# Shaping a minibinder against an RCK domain

The target is the RCK C-terminal domain of the putative transport protein NT01EI_3867 from Edwardsiella ictaluri.

Target sequence: RDFDSRNGHSHELLQTMNIMVRNPNLSGLSIQEVPILNSDTIVCSRLKRGDFLMVPLPTTQIESGDLLHLVGQKQELENARLVIGE

Starting minibinder, 67 residues: SEEEELKIRFAFDEKKMKIFIELIKQHPDDEDNKEQARDLFDRFEELQKKMPGIDSSAFYELKSLLQ

This is the structural model for those sequences.
């Protein structure tokens, strides 16, 4: 029944999304402390803070107004937008 | 504690490289993805200098994709 053990096409498609941190409850937390940013299916590849652009470390703290560049599957990215932004 | 921090960074960056390998393969015409991958590649290269002898197949596969 599961010749397609993975439903690979829709399950493996990766996209990118830029999400601004608008949830004040996340301010001051590190990347590794936020579950939606520390999963096997989403990675944060860049963080932009004003004029600074960086590749974040697991200990990098998030602030309101940060622009996070995320890579992951579409549904996971949409869930992340709801938690991080609005 | 220094060695533990470097191991955590290694696992974190290796996971990112694996994801970017798949992203680039799925979207080969997207230059923005390759540009971001280059920054990650450079970060991992610096990490390898601090941890000689550490190796990752993801690093070499990403290197091939960026050439």
């Amino acid at each position: 029944r599961d010749f397609d053990s993975r439903n690979g096409h829709s399950h493996e498609l990766l996209q990118t999304m830029n999400i601004m941190v608008r949830n004040p409850n996340l301010s001051g937390l590190s990347i590794q402390e936020v579950p939606i940013l520390n999963s096997d299916t989403i990675v944060c590849s860049r963080l932009k803070r004003g004029d600074f652009l960086m590749v974040p470390l697991p200990t990098t703290q998030i602030e309101s107004g940060d622009l996070l560049h995320l890579v992951g599957q579409k549904q996971e990215l949409e869930n992340a937008r709801l938690v991080i932004g609005e | 504690s220094e060695e533990e921090e470097l191991k955590i960074r290694f696992a974190f960056d290796e996971k990112k490289m694996k994801i970017f390998i798949e992203l680039i393969k799925q979207h080969p015409d997207d230059e923005d993805n390759k540009e971001q991958a280059r920054d990650l590649f450079d970060r991992f290269e610096e990490l390898q200098k601090k941890m000689p002898g550490i190796d990752s197949s993801a690093f070499y596969e990403l290197k091939s994709l960026l050439q």

The site consists of strands and their flanking loops. Binder helix 1 lies across a largely nonpolar surface formed by target L14, V43, V71, L57 and P58. Helix 2 adds polar contacts with target S45, R46, H69 and the backbone of V55. All structures and outcomes here are computed rather than measured, with binding judged from each predicted interface.

Each variant is built on, and compared with, the best design so far, called the working design.

## 1. F12K/Q26E/Q36A

F12K/Q26E/Q36A gives a large predicted loss. In the starting binder, F12 rests against target I31, L57 and P58, Q26 hydrogen-bonds to the backbone of target E12 and L14, and Q36 to target S45 and H69. The variant cannot be placed reliably. Charging a nonpolar contact and removing hydrogen-bond donors could both hurt, but their effects are not separated.

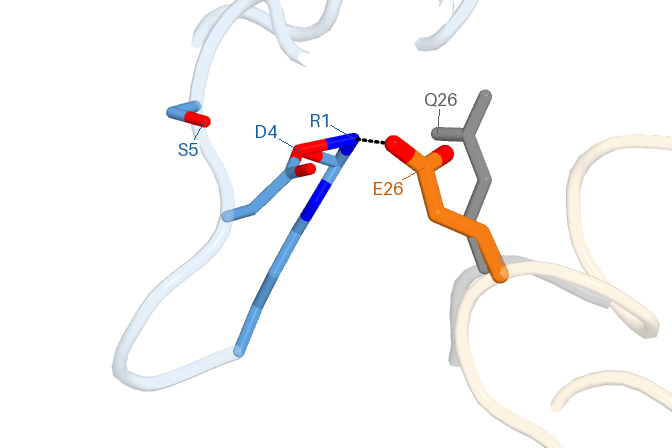
Q26E near target R1, D4 and S5 (blue), with the old binder overlaid on the new pose, the old side chain gray and the new one orange. These views use one predicted model apiece and draw its polar contacts as dashes; the discussion ignores those that don't recur across predictions.

## 2. R9D/I19F/H27R

Predicted affinity rises with R9D/I19F/H27R, which becomes the working design. Binder I19 touches target V43 and V71; the larger F19 also reaches target L14, T41 and I42. Binder position 9 stays marginal, R27 keeps the bond to the target L14 backbone, and K16 loses its bond to the target C44 backbone. Broader packing by the ring is a possible explanation, though no edit is isolated.

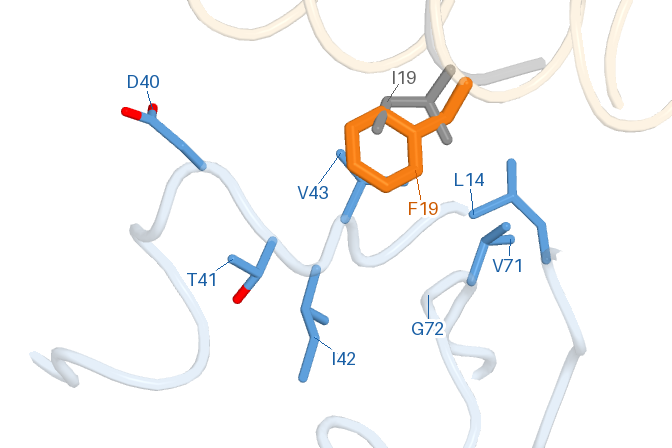
I19F among target L14, D40, T41, I42, V43, V71 and G72.

## 3. R43A

R43A is strongly disfavored by the calculation and is dropped. From helix 2, binder R43 hydrogen-bonds to the backbone of target V55 and P56 and lies against target V55 and L57. With alanine, no dependable pose emerges, suggesting that this design relies on arginine to hold that loop.

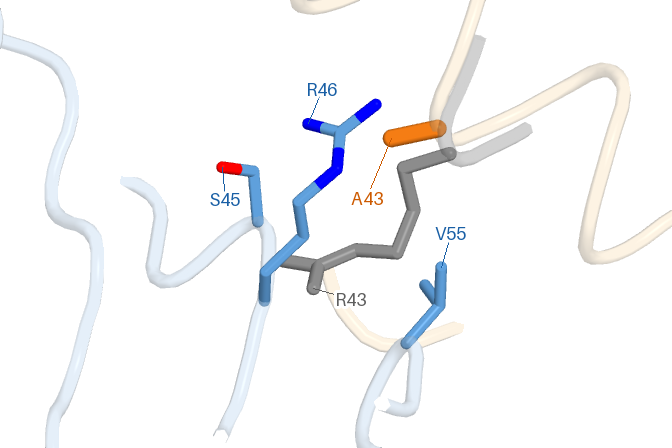
R43A with target S45, R46 and V55, the old binder overlaid on the new pose.

## 4. K16M

K16M brings a predicted gain and is carried forward. Binder K16, on helix 1, touches target V43 and hydrogen-bonds to the target P56 backbone. Methionine gives up that bond but fits against target V43, S45 and V55. A flexible, uncharged chain probably suits these valines better than lysine, whose charge is costly to shield from water.

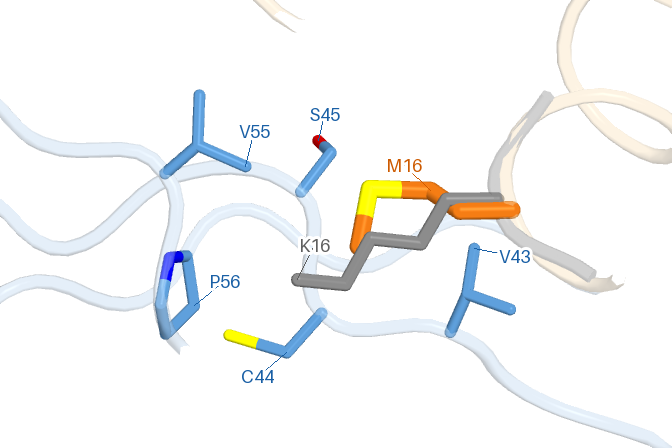
K16M beside target V43, C44, S45, V55 and P56.

## 5. R43A

R43A, now in a binder carrying M16, is expected to reduce affinity, so arginine stays. Alanine makes no lasting contact in place of those with target V55, P56 and L57. The penalty is smaller than in variant 3, perhaps because binder M16 now helps hold target V55.

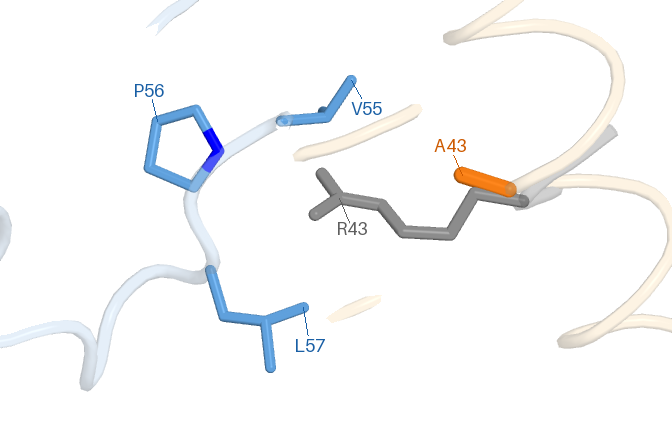
R43A opposite target V55, P56 and L57.

## 6. F12Y

F12Y leaves predicted affinity about level and is not adopted. The ring, on helix 1, still meets target I31 and P58, but trades contact with target L57 for a hydrogen bond to the target C44 backbone. That bond may only repay the cost of taking a hydroxyl out of water. Elsewhere, binder K15 gains a bond to the target I42 backbone, while binder K18 approaches the like-charged target R6.

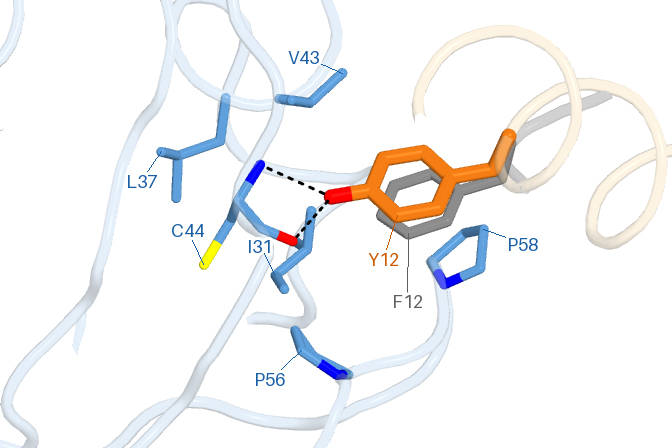
F12Y near target I31, C44 and P58, the old binder overlaid on the new pose.

## 7. I8A/F20Y

By the model, I8A/F20Y is more likely to bind, and it becomes the working design. Binder A8 largely withdraws from target P58. Binder Y20 preserves the ring's packing against target S45 and V71 and hydrogen-bonds to that serine, replacing binder Q36 as its partner. Binder L40 also settles against target V55. Tyrosine plausibly suits this partly polar patch, although the result belongs to both edits.

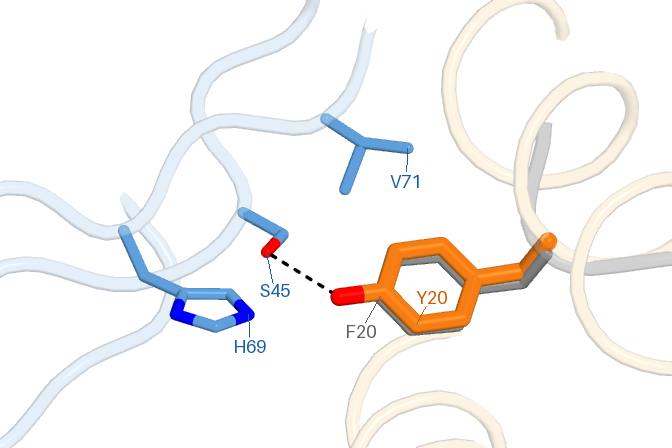
F20Y with target S45, H69 and V71.

## 8. F12L

The calculation is about indifferent to F12L, so phenylalanine remains. Leucine keeps target L57 and P58 but no longer reaches target I31. Meanwhile, target P56 gains contact with binder M16 and loses its backbone bond to binder R43. An aromatic ring appears unnecessary at binder position 12.

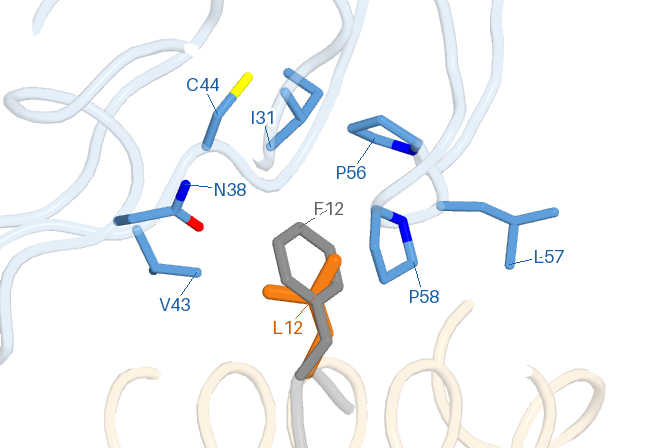
F12L near target I31, P56, L57 and P58.

## 9. D9I/E22A/R43A

D9I/E22A/R43A produces little predicted change and is set aside. Binder I9 packs against target L57 and P58, which aspartate only grazes, and binder position 22 shifts from target L14 to H11. Binder A43 again lets go of the target loop, and binder R27 loses its bond to target L14. New nonpolar packing may offset the missing arginine, or this working design may simply need it less.

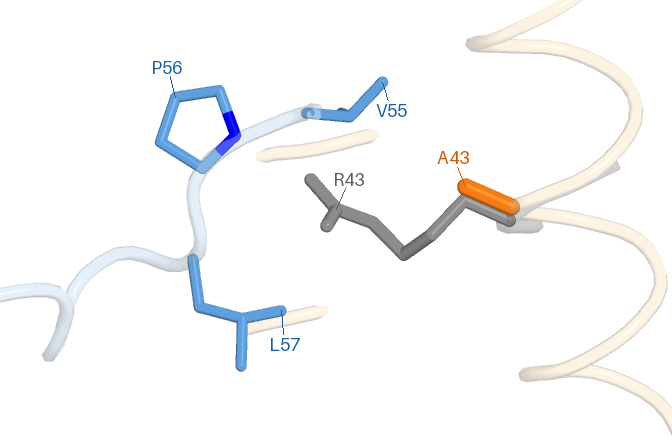
R43A alongside target V55, P56 and L57.

## 10. F19I

Reverting with F19I makes no clear difference to predicted affinity, and F19 is retained. Isoleucine holds target V43 and V71 while giving up target L14, T41 and I42. The ring's extra reach therefore seems dispensable here, which cautions against crediting it alone for variant 2.

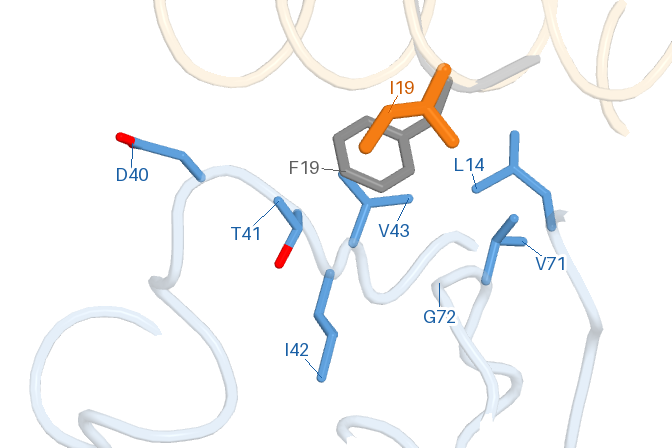
F19I among target L14, T41, I42, V43 and V71.

## 11. F19V/L40F/R43Q

Predicted affinity falls sharply with F19V/L40F/R43Q, and none of these edits is kept. Binder V19 reaches only target V43 and V71. On helix 2, F40 extends from target V55 to S45 and P56, while Q43 merely brushes the loop that arginine bonds to. Binder M16 also loses target S45. Thinner packing, crowding by the new ring and lost backbone bonds could each contribute.

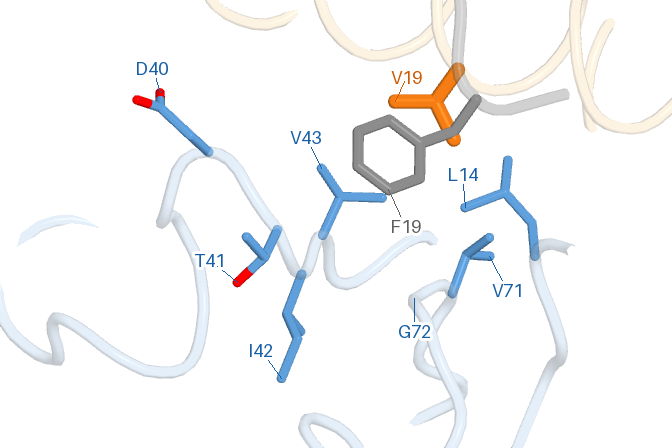
F19V facing target L14, T41, I42, V43 and V71.

## 12. K15Y

K15Y is far less likely to bind, by the model, and is discarded. In the working design, K15 on helix 1 hydrogen-bonds to the target S39 backbone and leans on target V43. The tyrosine variant has no trustworthy placement. A slender, positive side chain probably suits the loop around the acidic target D40 better than a bulky neutral ring.

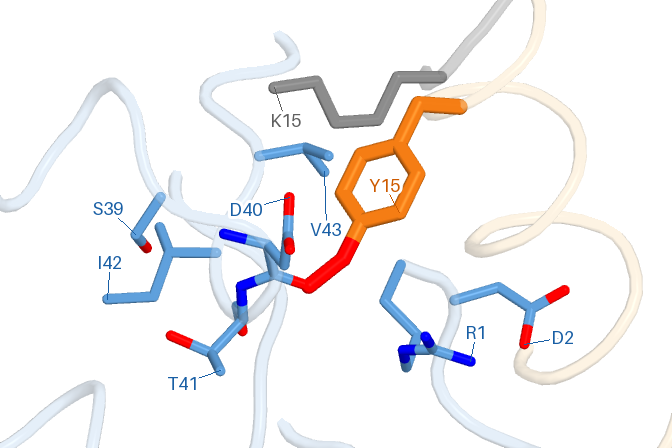
K15Y with target R1, D2, S39, D40, T41, I42 and V43.

## 13. E2R/F12L/D13L

E2R/F12L/D13L is favored by the calculation and becomes the working design. Binder L12 again meets target L57 and P58, binder M16 gains target P56, and binder R43 is left touching only target V55. Binder positions 2 and 13 have no persistent target contact before or after.

Since F12L alone is neutral, the other edits or the combination presumably matter. The contacts do not explain how; altered charge or helix stability is a possibility.

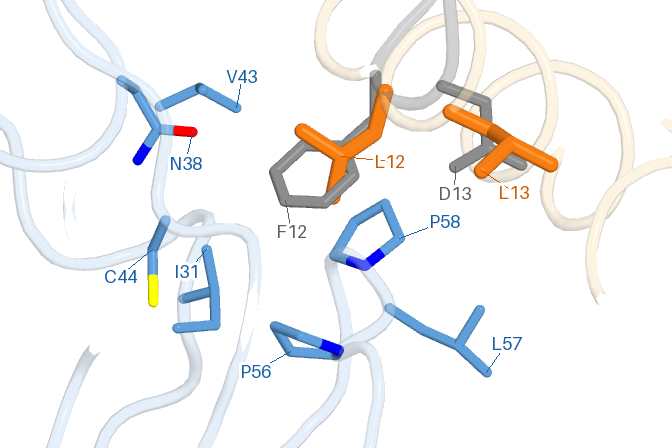
F12L and D13L with target I31, V43, P56, L57 and P58.

## 14. F10Y/R43A

With F10Y/R43A, predicted affinity holds roughly steady, and the working design stands. Binder position 10 stays clear of the target with either ring. Alanine at binder position 43 touches target V55 just as arginine does, and binder K25 gains a salt bridge to target D2. Arginine has already lost its backbone bonds in this design, which may be why its removal is tolerated.

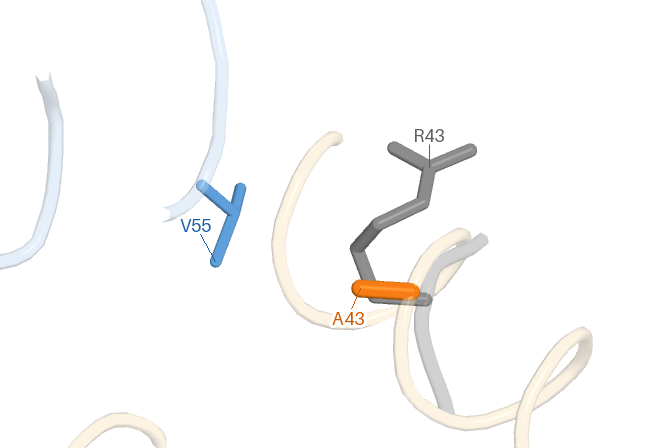
R43A next to target V55.

## 15. F19Y

F19Y results in a predicted loss and is not kept. Tyrosine adds hydrogen bonds to the backbone of target D40 and T41 but loses contact with target I42, and binder R43 leaves target V55. The new bonds may not repay the cost of burying and accommodating the hydroxyl.

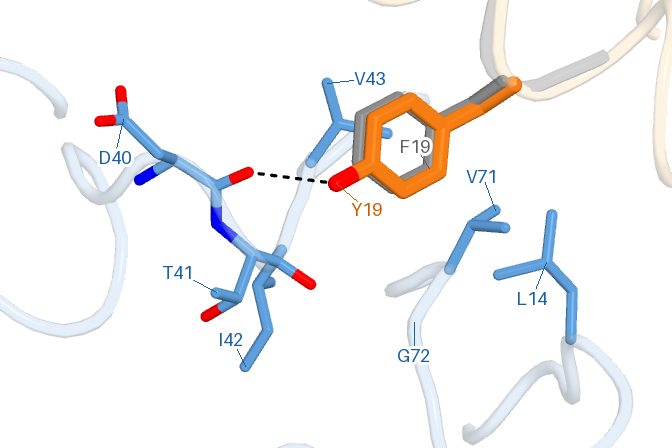
F19Y among target L14, D40, T41, I42, V43 and V71.

## The resulting design and what the target wants

Variant 13 is the best overall, with a large predicted gain over the start. It carries E2R/I8A/R9D/F12L/D13L/K16M/I19F/F20Y/H27R.

Final sequence: SREEELKADFALLEKMMKFYIELIKQRPDDEDNKEQARDLFDRFEELQKKMPGIDSSAFYELKSLLQ

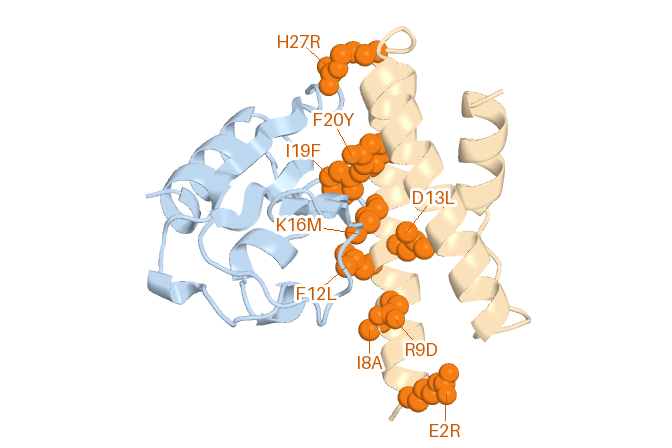
The final complex, with the target pale blue, the binder pale orange and side chains that differ from the start as orange spheres.

The predictions favor a mostly nonpolar face on binder helix 1. Methionine at 16, against target V43 and V55, has the clearest support as an isolated edit. Position 19 accepts phenylalanine or isoleucine over target V43 and V71, and position 12 accepts leucine, phenylalanine or tyrosine beside target P58. Binder L23, never varied, extends this face to target L14 and T16.

Around that face, the predictions favor well-placed polar groups: lysine at binder position 15 near the target S39 loop and, tested only alongside I8A, tyrosine at 20 against target S45. On helix 2, Q36 bonds to target H69 and D39 pairs with target R46, though neither is tested alone. Arginine at binder position 43 matters in the earlier designs but is replaceable in some later combinations.

The predictions argue against tyrosine at binder positions 15 and 19, and against the combinations F12K/Q26E/Q36A and F19V/L40F/R43Q. They favor keeping the central packing nonpolar and the surrounding polar contacts in place, and they do not reliably reward an extra hydrogen bond.